Side-chain replacements in a minibinder against a YdhG-like protein

The starting design was a 69-residue, three-helix minibinder that lay with its first helix across a YdhG-like domain-containing protein from Mucilaginibacter. All structures and binding effects described here were predicted by computation, and none was measured in a laboratory.

Target sequence: MRTPKNVEEYYSWFPQEAQDAMDDVKRTIYEVMPDAEESISYAIPTYKYKGLLAHFAAYEKHIGLYPGSEAIVVFAEDIAANKFKSAKGSIQFPLNKPMPLDLVRKIVEYRLQENLKAPKKSK

Starting design: QFFSFEEYMIQAMIELEFIIDRRNDKEAKFKVKQYKKIVKKSKLKGEEKELKKQLEEFLEKLERKLNQQ

Structure prediction before any mutation:
């Protein structure tokens, strides 16, 4: 698996459609927490503030959001209502549809509030 | 369900990170063993065989660390 130096290099590996979708998600993360720390973890864009807010990745036909398994459980009804595919720790957002930025915002807000309650020691 | 093996691999690594961050090493050990079994039985084609090897190495290294602590 190839690891980019930073998020800019990661973006350069994908078509403009995917870059625009990732920018929509990234912008939403920063709207919730302007001081979020950006990095690369597990070869993908990663955003933290006193703990994980989310990772995201581009694939051929979708963006994957990785907000932690608790967020998937909390937002299960919203995920199902939108007919997004999901797994224990991930949600798929098809590139042929608008990014669900209201849902992304709610998820990141949930992560932020959880991080503020009990910051992780392994920061 | 249209997950590629690369997507599965990333999801597995991130899930294990979250379990460990919550200091649940017992759950992490259990999930590592489950992932190892699933990955070993996987029949993969082409470039995904290299990703399988990388995930197996990640799981093996993590299991060793968890068993030492």
């Amino acid at each position: 698996m190839r690891t980019p130096k930073n998020v800019e290099e990661y973006y350069s590996w994908f078509p403009q459609e995917a870059q625009d979708a990732m920018d929509d998600v990234k912008r939403t993360i920063y709207e919730v927490m302007p001081d979020a720390e950006e990095s690369i973890s597990y070869a993908i864009p990663t955003y933290k503030y006193k703990g994980l807010l989310a990772h995201f990745a581009a694939y051929e036909k979708h963006i994957g959001l990785y907000p932690g398994s608790e967020a998937i459980v909390v937002f299960a009804e919203d995920i199902a209502a939108n007919k997004f595919k999901s797994a224990k720790g991930s949600i798929q957002f098809p590139l042929n549809k608008p990014m669900p930025l209201d849902l992304v915002r709610k998820i990141v807000e949930y992560r932020l509030q959880e991080n503020l309650k009990a910051p992780k020691k392994s920061k | 369900q249209f997950f590629s093996f690369e997507e599965y691999m990333i999801q597995a690594m991130i899930e294990l990170e979250f379990i460990i961050d919550r200091r649940n090493d017992k759950e992490a050990k259990f999930k590592v063993k489950q992932y190892k079994k699933i990955v070993k039985k996987s029949k993969l084609k082409g470039e995904e065989k290299e990703l399988k090897k990388q995930l197996e190495e990640f799981l093996e290294k993590l299991e060793r660390k968890l068993n030492q602590q």

Along helix 1, binder Ile10, Met13, Ile14 and Phe18 covered a surface that included target Ile44, Tyr42, Tyr66, His55 and Leu52. Binder Glu7 hydrogen-bonded to target His62 and Gln92, while binder Glu15 and Arg22 formed salt bridges with target Lys88 and Glu70, respectively. The binder's N-terminal loop rested near target Lys85 and Ala87, and helix 3 reached target Met1 and Tyr42. Each candidate carried binder replacements made in the template, the best design up to that point, and was compared with it.

1. F3N + E17S left the modelled interaction about as strong as before. Binder Phe3 had leaned on target Ala87 and Gln92, whereas Asn3 hydrogen-bonded to target His62. In helix 1, Ser17 preserved the hydrogen bond that Glu17 had made to target Tyr42, suggesting that a small hydroxyl could do this job. The starting design remained the template.

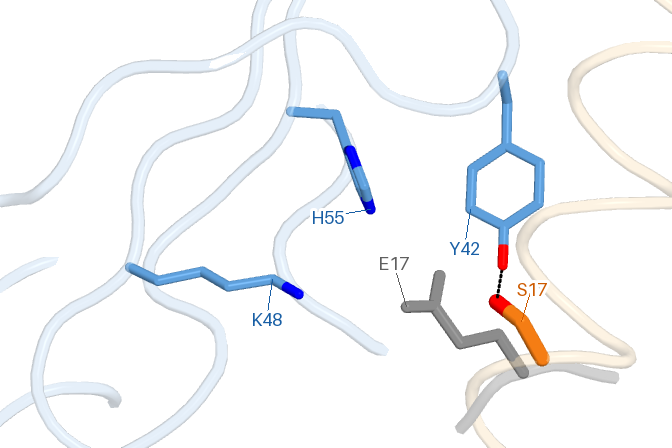
E17S beside target Tyr42, Lys48 and His55, with the old side chain gray, the new one orange and target residues blue. In every panel, a dashed line is a polar contact in that particular model; the description keeps to bonds found in a majority of the models.

2. With F3L + L51V, the modelled interaction was essentially unchanged. Binder Leu3 kept the contact with target Ala87 but not Gln92, and Val51 in helix 3 still reached target Met1. Binder Met9 and Ile10 lost touch with Met1, while binder Gln11 gained target Tyr66 and Gly89, so losses and gains may have balanced. Neither replacement was kept.

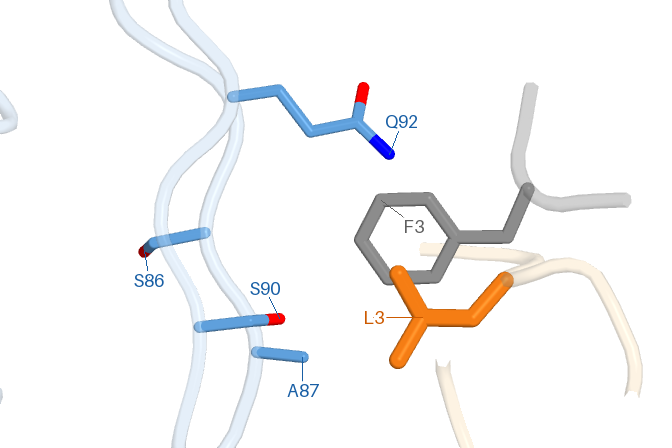
F3L with target Ser86, Ala87, Ser90 and Gln92.

3. F2G + A12S strengthened the modelled interaction. Binder Phe2 had rested against target Lys85; Gly2 instead hydrogen-bonded through its backbone to target Gln92, and binder Phe3 took over the Lys85 contact. Glycine's flexibility may have let the loop settle closer. Position 12 had no lasting target contact as alanine or serine, although neither replacement was tested alone. This candidate became the template.

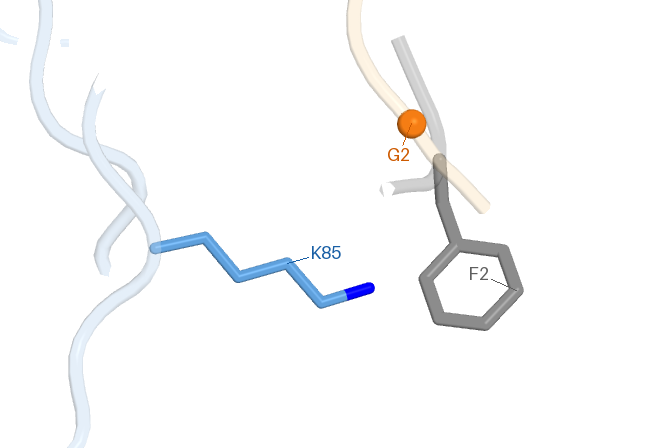
F2G with target Lys85.

4. E6Y + Q11R made the modelled interaction much weaker, and the binder could no longer be placed reliably. In the template's helix 1, Glu6 had lain against target Met1 and Tyr59, and Gln11 had hydrogen-bonded to target Gly89 and Ser90. Either larger side chain might have crowded the interface, but there was no dependable structure to check. The pair was discarded.

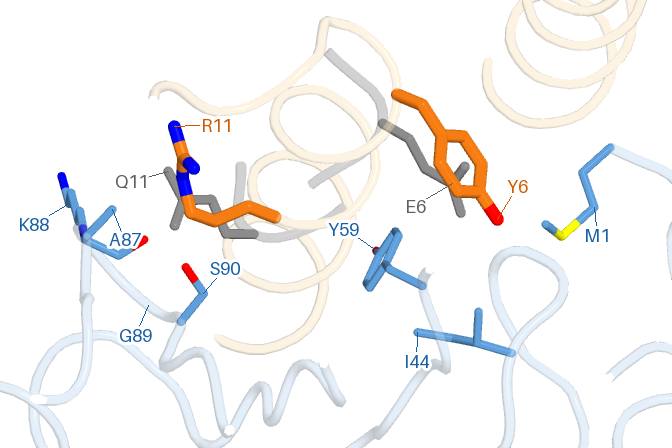
Q11R and E6Y with target Met1, Ile44, Tyr59 and the Ala87 to Ser90 loop.

5. The modelled interaction was far weaker with E6L + M13S, which also left the binding position uncertain. Leucine removed the charge of binder Glu6, and serine removed most of the nonpolar chain that binder Met13 had laid against target Tyr42. Replacement of Glu6 was common to this candidate and the previous one, making it a suspect without isolating it. The template was retained.

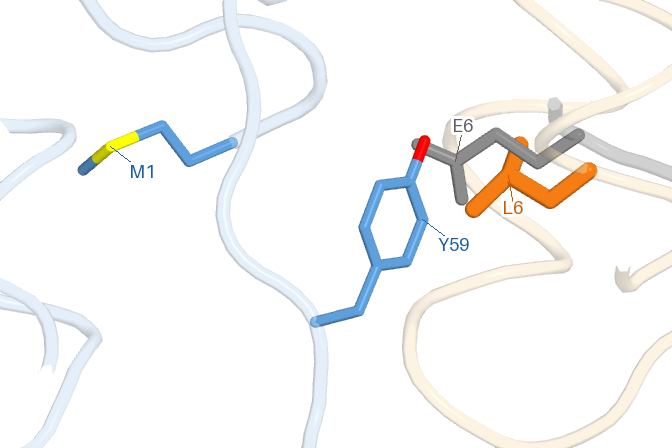
E6L with target Met1 and Tyr59.

6. F3M + E7S greatly weakened the modelled interaction. Binder Phe3 had spanned target Lys85, Ser86, Ala87 and Gln92, but Met3 reached only Ala87. Binder Ser7 hydrogen-bonded to target Tyr66, giving up the bonds of Glu7 to target His62 and Gln92, and binder Gly2 also let go of Gln92. Together the replacements appeared to loosen this end of the binder, and both were dropped.

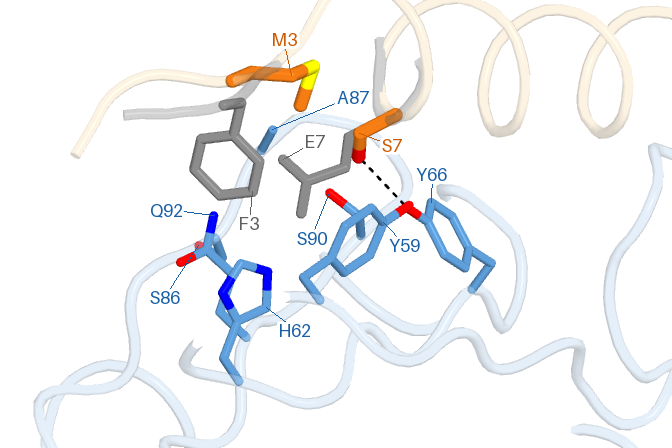
F3M and E7S among target residues including Tyr59, His62, Tyr66, Ala87 and Gln92.

7. Q11A made little difference to the modelled interaction. Binder Gln11 had touched target Tyr66 and hydrogen-bonded to the Gly89 and Ser90 backbone and the Ser90 side chain; Ala11 merely touched Gly89. Those bonds evidently added little, perhaps because they only replaced bonds to water. The template kept glutamine.

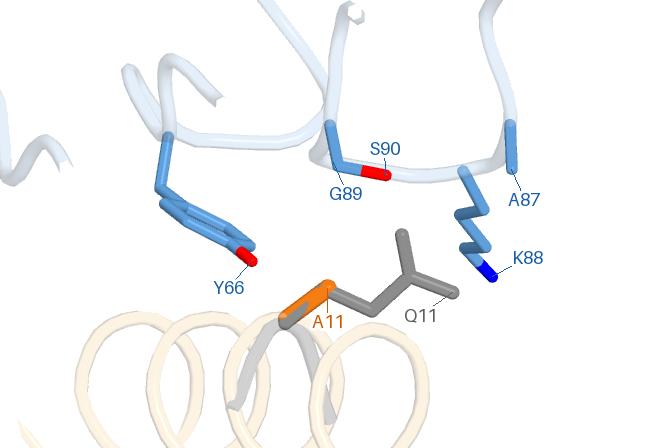
Q11A with target Tyr66, Ala87, Lys88, Gly89 and Ser90.

8. A weaker modelled interaction followed E7D. Binder Asp7 had the same charge as Glu7 but was one methylene shorter, and it bonded to target Tyr66 and Ser90 in place of His62 and Gln92. The bond from binder Gly2 to target Gln92 disappeared too. This single replacement suggested that reach mattered here and that charge alone was insufficient. Glu7 stayed.

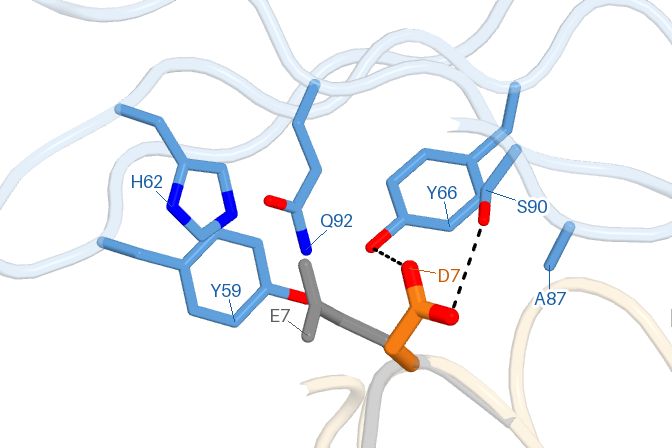
E7D with target Tyr59, His62, Tyr66, Ala87, Ser90 and Gln92.

9. After M13Q, the modelled interaction held roughly steady. Binder Gln13 lay against target Tyr42 as Met13 had, so a polar side chain of similar length seemed able to cover the ring. Binder Glu15 exchanged its hydrogen bonds to target Ser69 for a salt bridge with target Lys88. The replacement was not adopted.

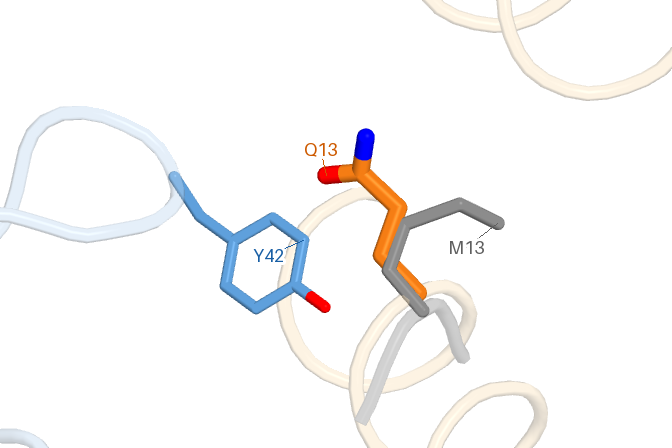
M13Q with target Tyr42.

10. I10L gave a stronger modelled interaction. Binder Leu10 kept the contacts of Ile10 with target Ile44 and Tyr66 and added target Met1. Binder Leu51 and Gln54 also gained Met1, and binder Ile14 gained target Tyr42. Leucine branches farther from the backbone than isoleucine and suits helices better, which may have improved the fit in this nonpolar patch. It was carried into the template.

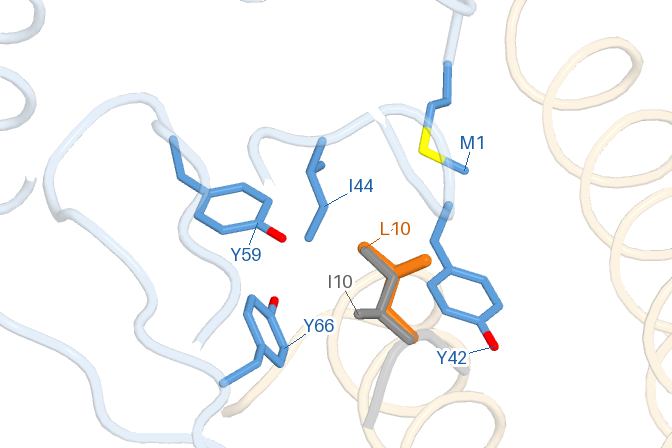
I10L with target Met1, Tyr42, Ile44, Tyr59 and Tyr66.

11. The modelled interaction weakened with D21E. Binder Asp21 in helix 1 had only grazed target Ser122, and Glu21 likewise grazed target Lys120, so these contacts did not explain the result. Farther away, binder Gln54 lost its bond to target Thr3 and binder Phe58 left target Met1, while binder Glu17 gained a salt bridge with target Lys48. Asp21 was retained.

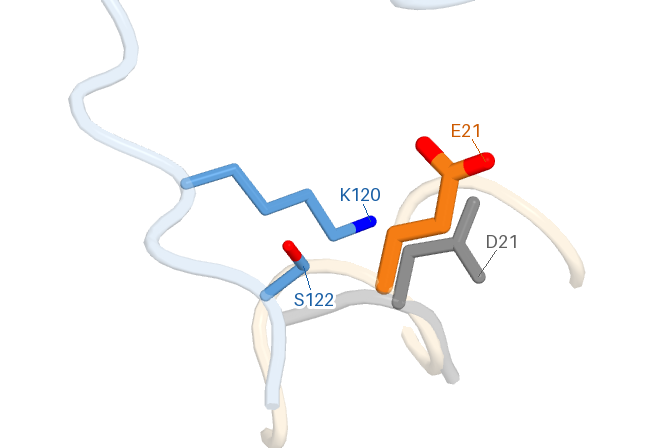
D21E with target Lys120 and Ser122.

12. I14V + F18V reduced the strength of the modelled interaction. Binder Ile14 had touched target Tyr42, His55 and Tyr66, but Val14 kept only His55. Binder Phe18 had covered target Leu52, Gly68 and Arg111, but Val18 kept only Leu52. The smaller side chains probably left this surface underfilled, though their separate effects were unknown. New salt bridges to target Lys48 and Lys88 did not compensate, and the pair was set aside.

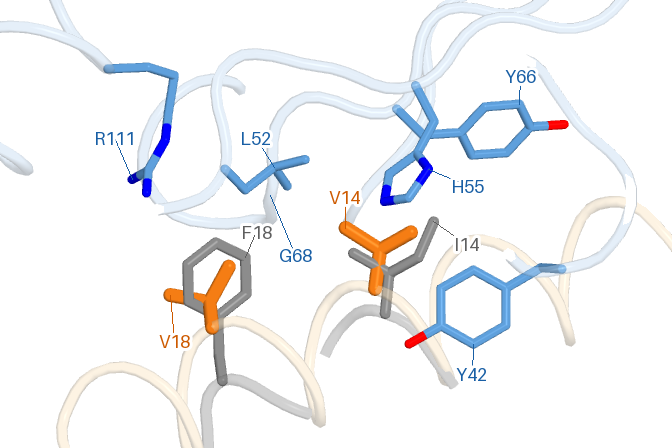
I14V and F18V with target Tyr42, Leu52, His55, Tyr66, Gly68 and Arg111.

13. Q54E yielded a weaker modelled interaction. In helix 3, binder Glu54 still touched target Met1 but lacked the hydrogen bond of Gln54 to target Thr3, and binder Glu6 and Phe58 both lost Met1. An amide can donate hydrogen bonds, whereas a carboxylate only accepts them and is costlier to withdraw from water, which may explain the difference. The template did not change.

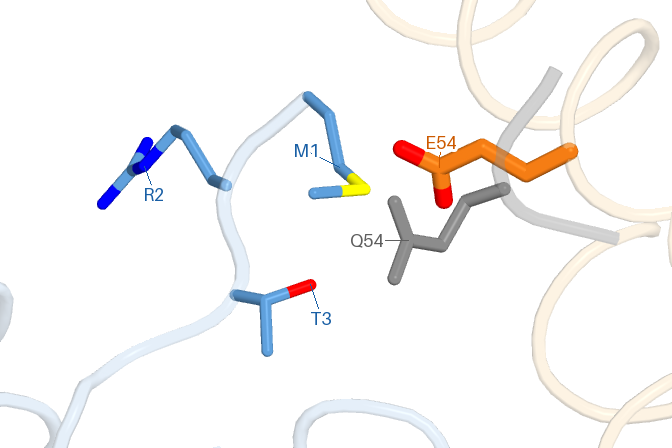
Q54E with target Met1, Arg2 and Thr3.

14. With E7W + Q54D, the modelled interaction became far weaker, and no trustworthy arrangement of the complex emerged. Tryptophan put a bulky ring where binder Glu7 had bonded to target His62 and Gln92, and aspartate put a short acid where binder Gln54 had bonded to target Thr3. Both positions had been sensitive to milder changes, so either could have contributed. Neither replacement was retained.

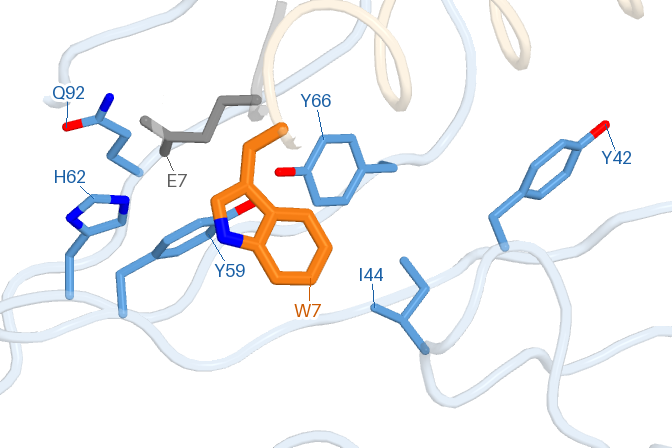
E7W with target Tyr42, Ile44, Tyr59, His62, Tyr66 and Gln92.

15. Q1S + F58W made the modelled interaction much stronger. Binder residue 1 only brushed target Lys85, before and after. In helix 3, Phe58 had contacted target Met1 and Tyr42, whereas Trp58 lay against Tyr42 and Ala43, where its broader ring may have covered more surface. The gain came despite binder Arg22 approaching the similarly charged target Arg111. Both replacements entered the template.

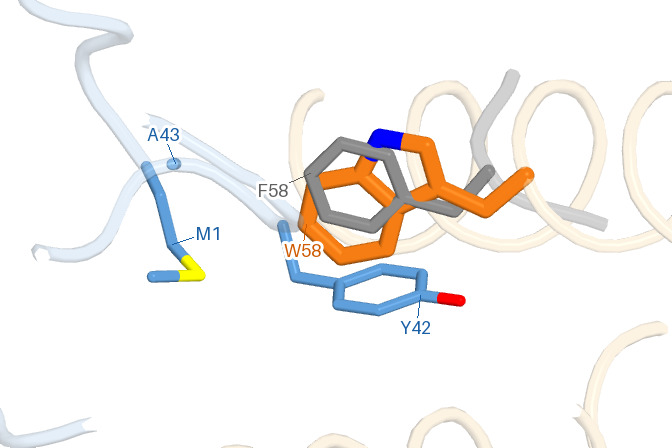
F58W with target Met1, Tyr42 and Ala43.

16. No appreciable change in the modelled interaction came from E15D + L51F. Binder Asp15 preserved the hydrogen bonds of Glu15 to the backbone and side chain of target Ser69, so the shorter acid seemed adequate. Binder Phe51 touched target Met1 as Leu51 had. Binder Trp58 lost target Ala43, while binder Leu10 gained target Tyr42 and binder Phe18 gained target Pro67. The template stood.

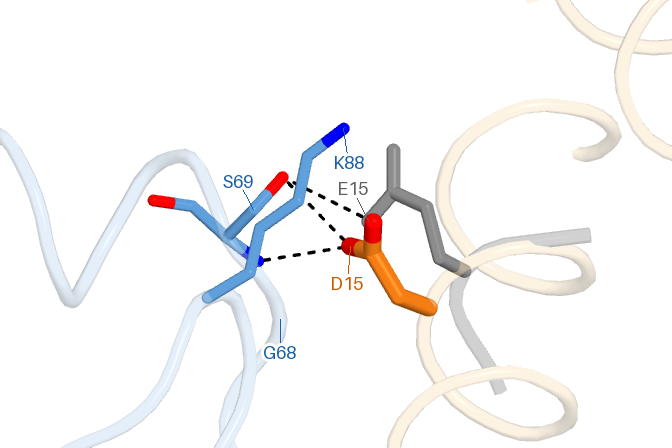
E15D with target Gly68, Ser69 and Lys88.

17. E15A + E17R sharply weakened the modelled interaction. Binder Ala15 could not reproduce the bonds to target Ser69, and binder Arg17 scarcely reached target Tyr42, to which Glu17 had hydrogen-bonded. Removing both acids and adding a positive charge near target Lys48 may also have been unfavorable. The effects could not be separated, and the candidate was dropped.

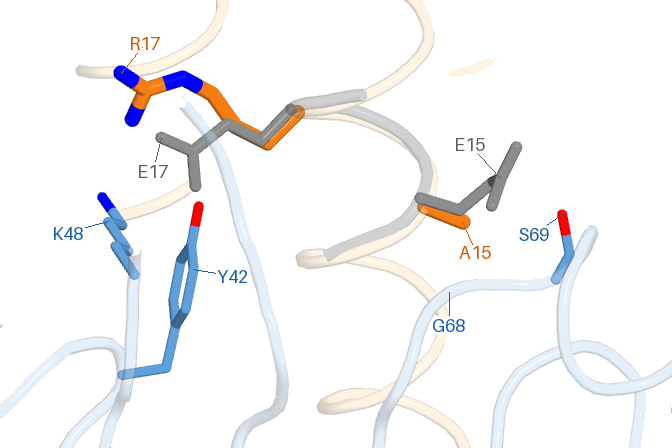
E17R and E15A with target Tyr42, Lys48, Gly68 and Ser69.

18. Under W58F, the modelled interaction grew weaker. Binder Phe58 kept target Tyr42 but lost Ala43, and binder Gln54 lost a hydrogen bond to the backbone of target Met1. Because Ser1 remained, this reversal showed that tryptophan had contributed to the predicted gain in candidate 15. Overall ring coverage probably mattered more than Ala43 itself, a contact that candidate 16 had lost without evident cost. Trp58 was kept.

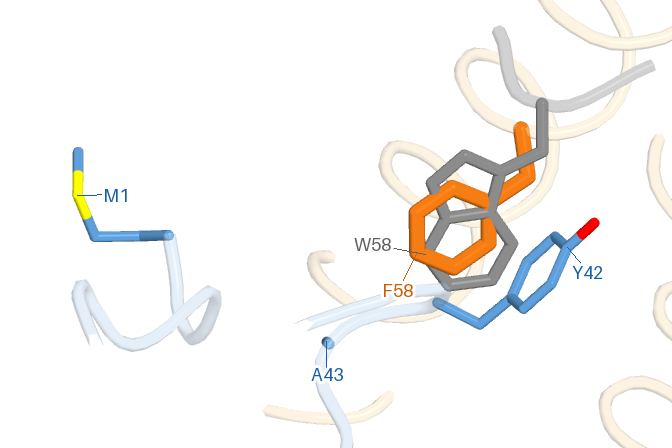
W58F with target Met1, Tyr42 and Ala43.

The best design overall was candidate 15, which carried Q1S + F2G + I10L + A12S + F58W. Its interface was predicted with confidence, and its modelled interaction was far stronger than that of the starting design.

Final design: SGFSFEEYMLQSMIELEFIIDRRNDKEAKFKVKQYKKIVKKSKLKGEEKELKKQLEEWLEKLERKLNQQ

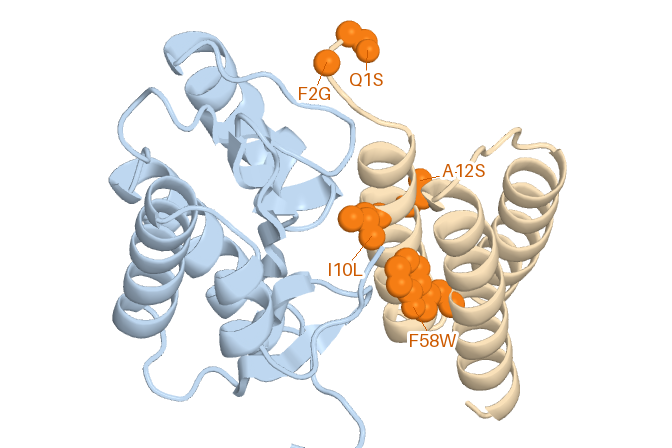
The whole final complex, with the target pale blue, the binder pale orange and side chains that differ from the start as orange spheres.

Against this target, the predictions favored thorough nonpolar coverage of the surface around its Met1, Tyr42, Ile44, Leu52 and Tyr66. On the binder, that meant leucine over isoleucine at position 10, tryptophan over phenylalanine at 58, and the larger Ile14 and Phe18 over a pair of valines. The favored polar anchors were binder Glu7, long enough to reach target His62 and Gln92, and a neutral amide at binder position 54 beside target Met1 and Thr3. Evidence from paired replacements also supported a flexible binder Gly2, retention of Glu6, and side chains at 15 and 17 able to hydrogen-bond to target Ser69 and Tyr42. Binder positions 11, 13 and 51 tolerated some variation. The predictions argued against shortening binder Glu7, making position 54 acidic, lengthening Asp21, shrinking Ile14 and Phe18 together, or giving up both acids at 15 and 17 for alanine and arginine.